A nanobody against a blue copper protein from Gemmatimonadota

The surface covered by this nanobody is a patch of loops on a blue (type 1) copper domain-containing protein from an unclassified Gemmatimonadota bacterium. It combines aromatic rings, prolines and a histidine with a few charged side chains. All structures and outcomes here are computed predictions, and none has been tested experimentally.

Target sequence: MPLHLKRFAPWFHGAGRTSVPPAAVAGVAADVRMAIYKFGTDSVTIAAGQAVRWINDDPVEHTVTFDGTEGGSPVLPHNGTFIHRFDKPGRYTYHCTPHPFMKGVVIVK

Starting nanobody: QVQLAETGGGLVQPGGARTLSCAASESISNALVSGWYRQAPGKPRELVAEIASSGRKNYGDSLKGRFTISRDNAANTVNLQMNNLAPEDTALYYCNAPYDLGGERELYWGQGTQVTVSS

Backbone model:
């Protein structure tokens, strides 16, 4: 486990919670972190053929649920990740299913 | 700053019931969501229940049938009714709520209240 802090409860700050960024993934052009019931970069712009990675930093479960026909993530636990590639230009809105006030958009050029 | 205070923990017999209450220093109706979480020793923290400002409720997968969350806006509390308690429900129970104060969203947690179900 590289720098595995598995099952460490993330009580405030402390480096002991989530101090290790996710490793880079080829083709991922942006990271969107979910924290404090919010998509941290709620609007991202990428090129067609690129992917976005979502990372759940919250101690609660979230999803990335596309508003269109793209589907979405499974339920993401703390430290869960989801990667989705966008092949066509367009505006792709999404939300968290259990927390629909959490909203975001991927703009693909 | 928002203060959250849990009450209602303690020792309970198997099959028993208990109500936990979370009192907030800011109006709980202004939180986007509020809820109860628990953590047993050696286990990850897990959702027990949450209730959104809209009234929508979510429950942890294995807990929904025995536990009920409610919000009392007049008393400014978020309450968790727990029924048919079992030893595996022994945990430290926390309430939380995110508030948008001063244009910033912050997640507030209580100090927790211990529920211990004798085995």
């Amino acid at each position: 486990m590289p720098l595995h802090l598995k099952r460490f409860a993330p009580w405030f700050h402390g480096a002991g919670r989530t101090s290790v960024p996710p490793a880079a993934v080829a083709g991922v052009a942006a990271d969107v972190r979910m924290a404090i019931y919010k998509f941290g970069t709620d609007s991202v712009t990428i090129a067609a053929g690129q992917a976005v990675r979502w990372i759940n930093d919250d101690p609660v479960e979230h999803t990335v649920t596309f508003d269109g026909t793209e589907g979405g993530s499974p339920v993401l636990p703390h430290n869960g990740t989801f990667i989705h590639r966008f092949d066509k230009p367009g505006r792709y809105t999404y939300h968290c299913t259990p927390h629909p006030f959490m909203k975001g958009v991927v703009i693909v050029k | 700053q928002v203060q959250l205070a849990e009450t209602g923990g303690g020792l309970v017999q198997p099959g028993g019931a208990r109500t936990l209450s979370c009192a907030a220093s800011e109006s709980i109706s202004n939180a986007l969501v509020s809820g109860w979480y628990r953590q047993a020793p050696g286990k990850p923290r897990e959702l027990v229940a949450e209730i959104a400002s809209s009234g929508r409720k979510n429950y942890g997968d294995s807990l929904k049938g025995r536990f009920t969350i409610s919000r009392d806006n007049a008393a400014n509390t978020v309450n968790l009714q727990m029924n048919n308690l079992a030893p595996e429900d022994t945990a430290l129970y926390y309430c939380n709520a995110p508030y948008d104060l001063g244009g910033e969203r912050e997640l507030y947690w209580g100090q927790g209240t211990q529920v211990t179900v004798s085995s």

Residues are numbered sequentially along each chain, not by an antibody scheme. Substitutions are always in the binder. Each mutant is made from and compared with the template, the best design so far.

The first mutant, R105N, changes a CDR3 arginine that lies against target I36 and hydrogen bonds to the backbone of target Y37. Computed binding is about unchanged, and the template stays. In a shifted pose, the asparagine bonds to the backbone of both residues and touches target I36 and K38, while binder N96 and G103 gain hydrogen bonds to target Y37 and K38. Backbone partners need no charge, which may be why an amide can stand in.

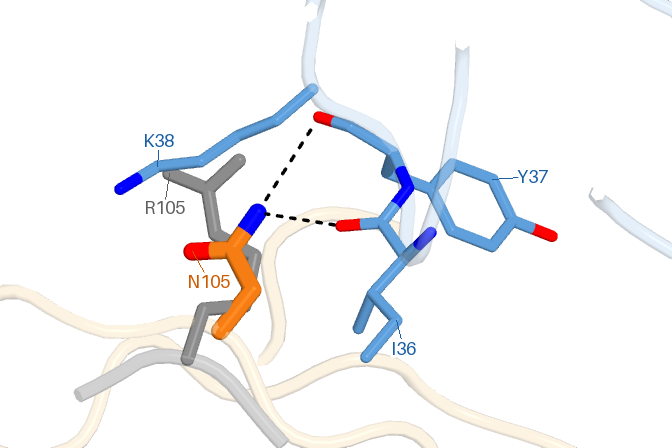
R105N beside target I36, Y37 and K38, with the old side chain gray, the new one orange and target residues blue. Dashes in these pictures mark polar contacts in a single prediction; the discussion ignores those that don't recur across predictions.

P98L replaces a CDR3 proline resting on target Y37. The modelled interface holds level, so the proline stays. Leucine reaches target F101 as well as Y37, but binder V33 loses its contact with F101, perhaps cancelling the gain.

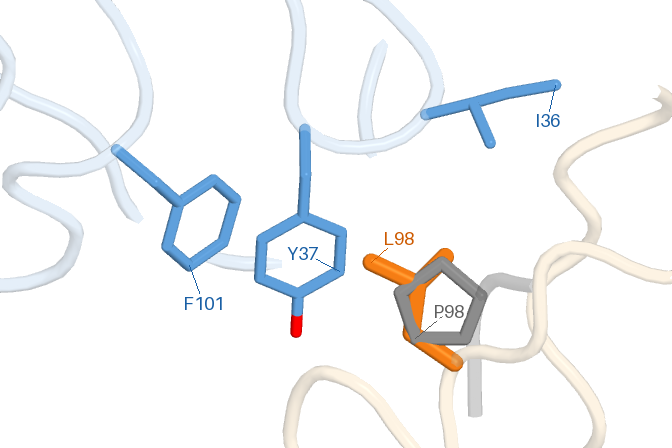
P98L with target I36, Y37 and F101.

A52L enlarges a CDR2 alanine that has no steady contact with the target. This mutant is predicted to bind far better and becomes the template. The pose adjusts, and leucine settles against target H99 and F101. It probably fills a gap that alanine leaves open, shielding the two rings from water.

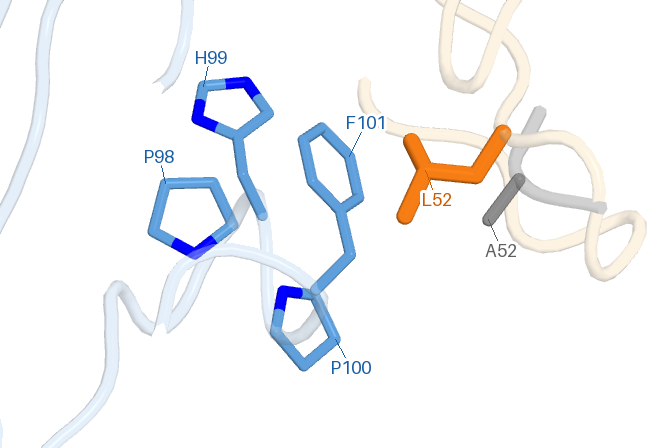
A52L with target P98, H99, P100 and F101.

The next mutant combines L32F, N58R and Y108R. In CDR1, L32 touches target F101; in CDR2, N58 lies on target P98 and bonds to its backbone; in CDR3, Y108 has no steady partner. The set is predicted to destabilize the complex greatly and is dropped. F32 still meets F101, R108 stays free, and R58 trades the backbone bond for a salt bridge with target E61. The shifted pose adds contacts elsewhere but separates binder L52 from target F101 and breaks the bond from binder R56 to the target T97 backbone. Those losses may matter most, though no single substitution can be blamed.

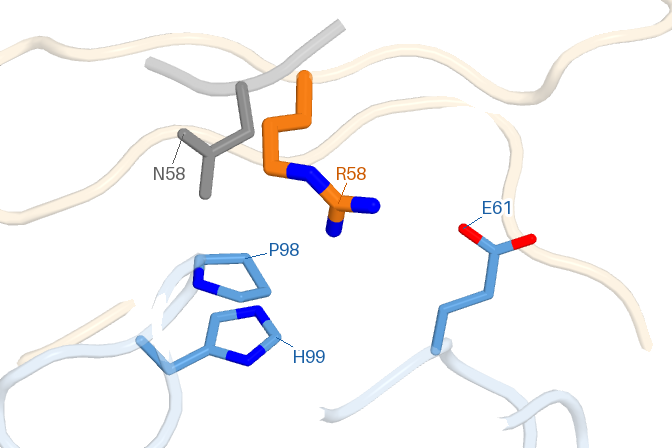
N58R with target E61, P98 and H99.

R105N is now tried on the L52 template, where the arginine touches target I36 and bonds to the backbone of target I36 and Y37. Again computed binding hardly moves, and arginine is retained. Asparagine keeps the I36 bond and touches target I36 and K38, while binder E50 no longer packs against target H99. The two polar side chains seem to do similar work.

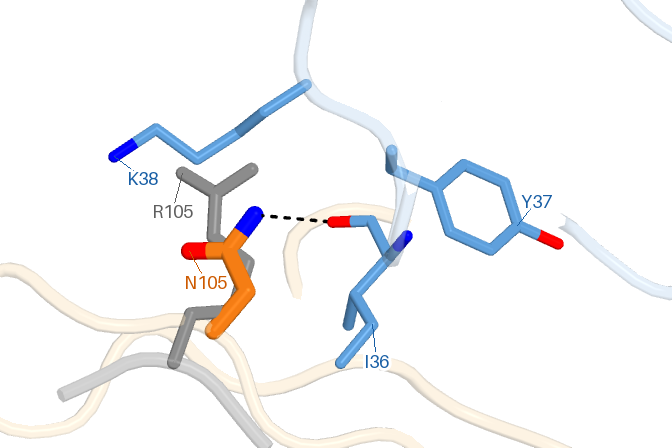
R105N on the L52 template, with target I36, Y37 and K38.

L52Y puts tyrosine in place of the leucine lying against target H99 and F101. The modelled interface deteriorates sharply, and leucine stays. No reliable binding pose emerges, so there are no new contacts to interpret. A large, rigid ring may simply not fit there.

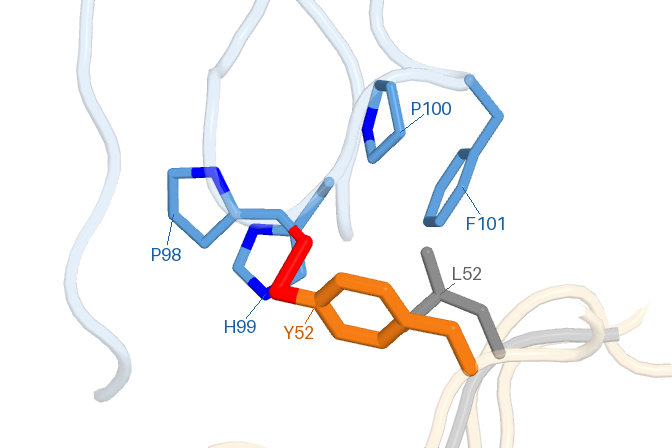
L52Y with target P98, H99, P100 and F101.

V33R alters a CDR1 valine in contact with target Y37 and F101. The mutant is predicted to bind worse and is set aside. Arginine keeps both contacts and adds a hydrogen bond to that tyrosine, so the contacts do not explain the decline. Partly burying a charge among the rings may cost more than the bond returns.

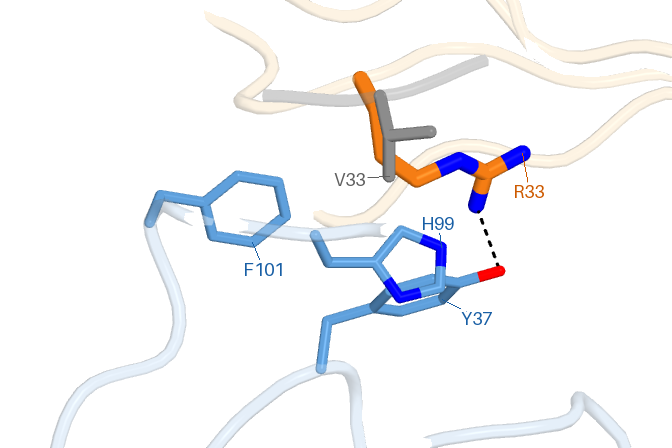
V33R with target Y37, H99 and F101.

V33L gives the same valine, beside target Y37 and F101, a longer nonpolar replacement. Predicted binding is much the same, and valine remains. Leucine touches the same rings, while binder E50 loses its packing on target H99. The position appears to accept a little more hydrocarbon without profiting from it.

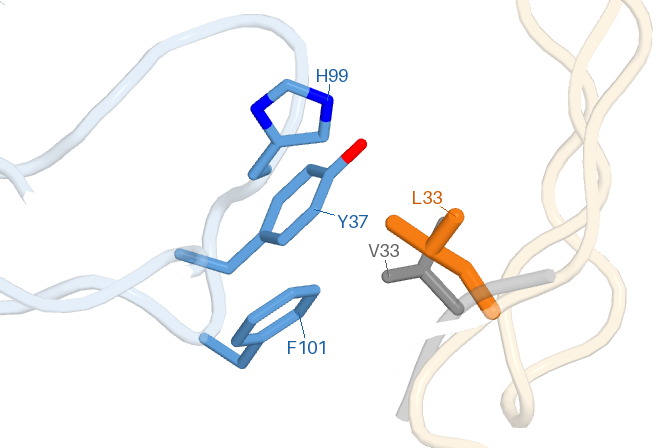
V33L with target Y37, H99 and F101.

P98L, R105N and E106V are made together in CDR3. Beforehand, binder P98 rests on target Y37, R105 bonds to the backbone of target I36 and Y37, and E106 forms a salt bridge with target K6. The combination is predicted to stabilize the complex, and all three pass into the template. L98 spans target Y37 and F101, N105 keeps both backbone bonds, and V106 has no steady partner. As the pose shifts, binder E50 and G103 gain hydrogen bonds to target Y37 and K38, while some packing on target V60 and H99 is lost. P98L and R105N were each neutral on earlier templates, but E106V is untested alone, so the gain belongs to the group.

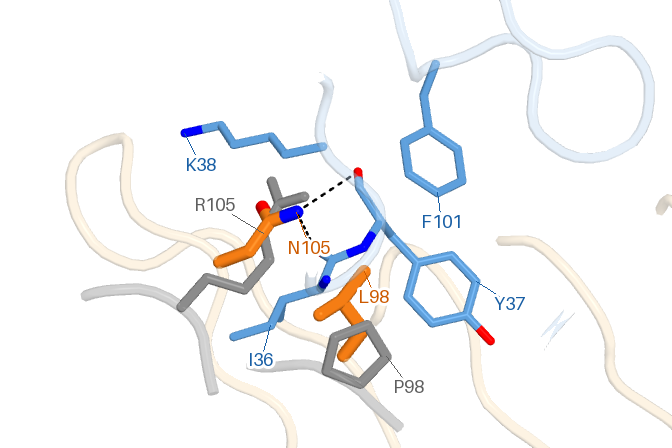
R105N and P98L with target I36, Y37, K38 and F101.

N58Y replaces the asparagine that bonds to the backbone of target P98. Computed binding goes down steeply, and the template is unchanged. Tyrosine keeps a bond to that backbone and lies on the proline, but the binder shifts: L52 loses target F101, and R56 loses target T97 and P98. This echoes the mutant carrying N58R and suggests that bulk here dislodges the rest of CDR2.

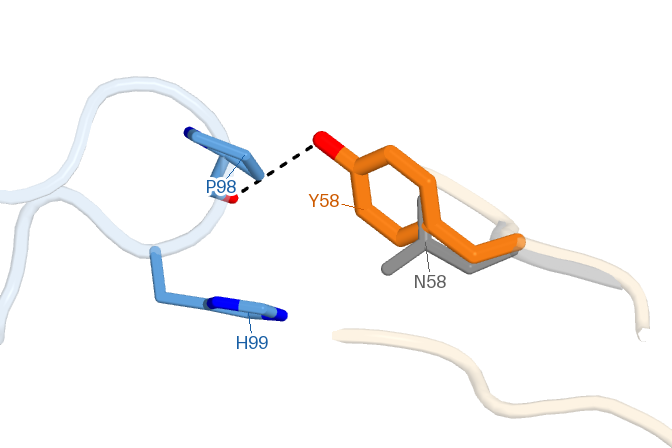
N58Y with target P98 and H99, the old binder laid onto the new pose.

L52F exchanges the leucine on target H99 and F101 for phenylalanine. This mutant is predicted to bind far worse and is discarded. As with tyrosine, no dependable pose is found, which points to the ring's size and shape, more than tyrosine's hydroxyl, as the likely problem.

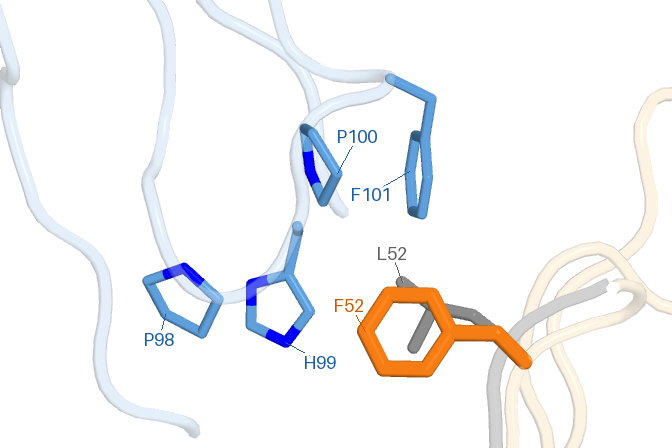
L52F with target P98, H99, P100 and F101.

Another mutant carries L52A, R56S and N105I. In the template, L52 touches target H99 and F101, R56 lies on target P98 and bonds to the T97 backbone, and N105 bonds to the backbone of target I36 and Y37. The modelled interface deteriorates greatly, and none is kept. A52 only grazes target P98, S56 has no steady partner, and I105 touches target K38 without hydrogen bonding. The pose moves, and binder N58 and G103 also lose their bonds. Undoing the helpful A52L probably contributes, but the three effects cannot be separated.

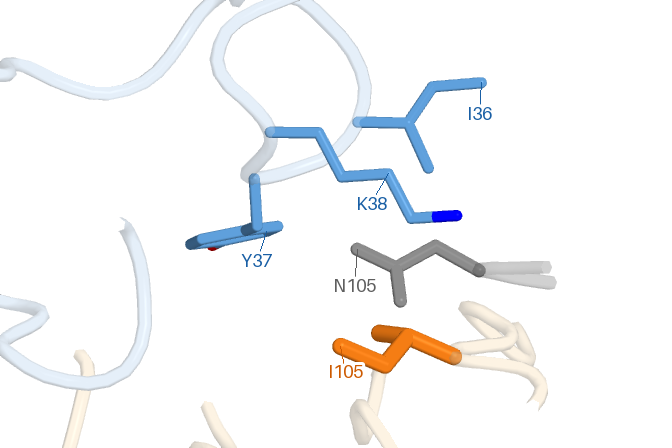
N105I with target I36, Y37 and K38.

N96M changes an asparagine at the base of CDR3 that has no steady contact in this template. Computed binding goes up, and the mutant becomes the template. Methionine lies against target Y37, and framework L47 of the binder now meets target V60. The flexible, nonpolar side chain likely helps by covering more of the tyrosine ring.

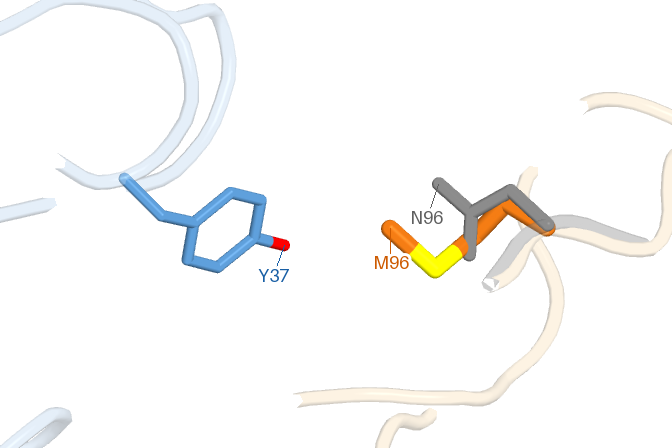
N96M with target Y37, the old binder laid onto the new pose.

N105G removes the side chain from the residue bonded to the backbone of target I36 and Y37. It is predicted to destabilize the complex severely, so asparagine stays. Glycine makes no steady contact, and in the shifted pose binder G103 loses its bond to target K38, although binder L107 reaches target I36. The hydrogen bonds available to asparagine or arginine probably anchor CDR3, and glycine may also loosen the loop.

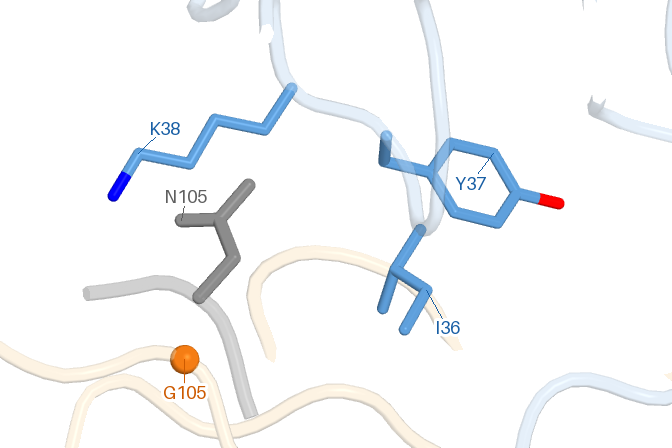
N105G with target I36, Y37 and K38.

N58A shortens the asparagine bonded to the target P98 backbone. The mutant is predicted to bind worse and is not carried forward. Alanine has no steady contact, and the pose shifts. Together with N58Y, this suggests that the position needs both a hydrogen bond and a compact side chain.

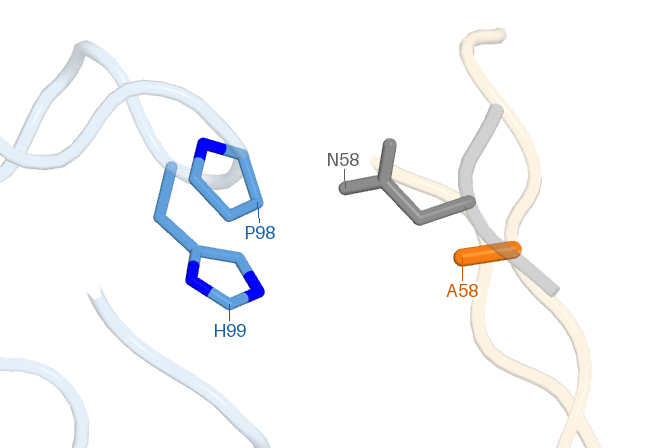
N58A with target P98 and H99.

L52A, R56L and Y108W are combined next. Binder L52 sits against target H99 and F101, R56 engages target T97 and P98, and Y108 has no steady partner. Computed binding goes down by a wide margin, and the template stands. A52 loses contact, L56 touches target P100 in place of the T97 bond, and W108 merely brushes target K6. These new contacts apparently cannot replace the old ones, though the share of each substitution is unknown.

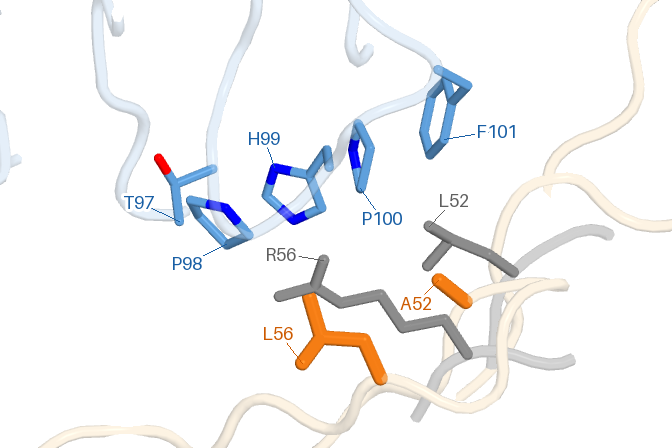
R56L and L52A with target T97, P98, H99, P100 and F101.

The best design overall carries A52L, N96M, P98L, R105N and E106V. It is predicted to bind far better than the starting nanobody, and its interface is modelled with confidence.

Final nanobody: QVQLAETGGGLVQPGGARTLSCAASESISNALVSGWYRQAPGKPRELVAEILSSGRKNYGDSLKGRFTISRDNAANTVNLQMNNLAPEDTALYYCMALYDLGGENVLYWGQGTQVTVSS

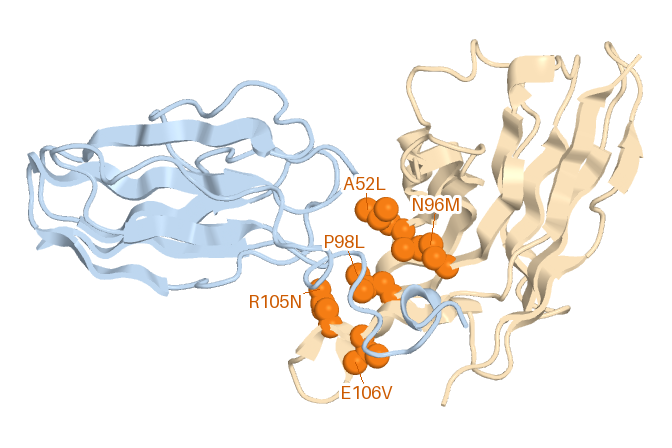
The whole final complex, with the target pale blue, the binder pale orange and side chains that differ from the start as orange spheres.

The predictions favor a binder that covers target Y37, H99 and F101 with medium-sized nonpolar side chains. Leucine at binder position 52 gives the largest gain, supported by methionine at 96, valine or leucine at 33, and contacts from L32 and L98. Around this core, they favor hydrogen bonds to the target backbone: asparagine or arginine at 105 for target I36 and Y37, and asparagine at 58 for target P98. Binder R56 and E50 add bonds to target T97 and to target Y37 and H99, although neither is tested alone.

The changes to avoid, by the same predictions, are an aromatic ring or a return to alanine at 52, arginine at 33, tyrosine or alanine at 58, and glycine at 105. A new contact seems to be of little value on this target if it pulls CDR2 away from the loop running from target T97 to F101.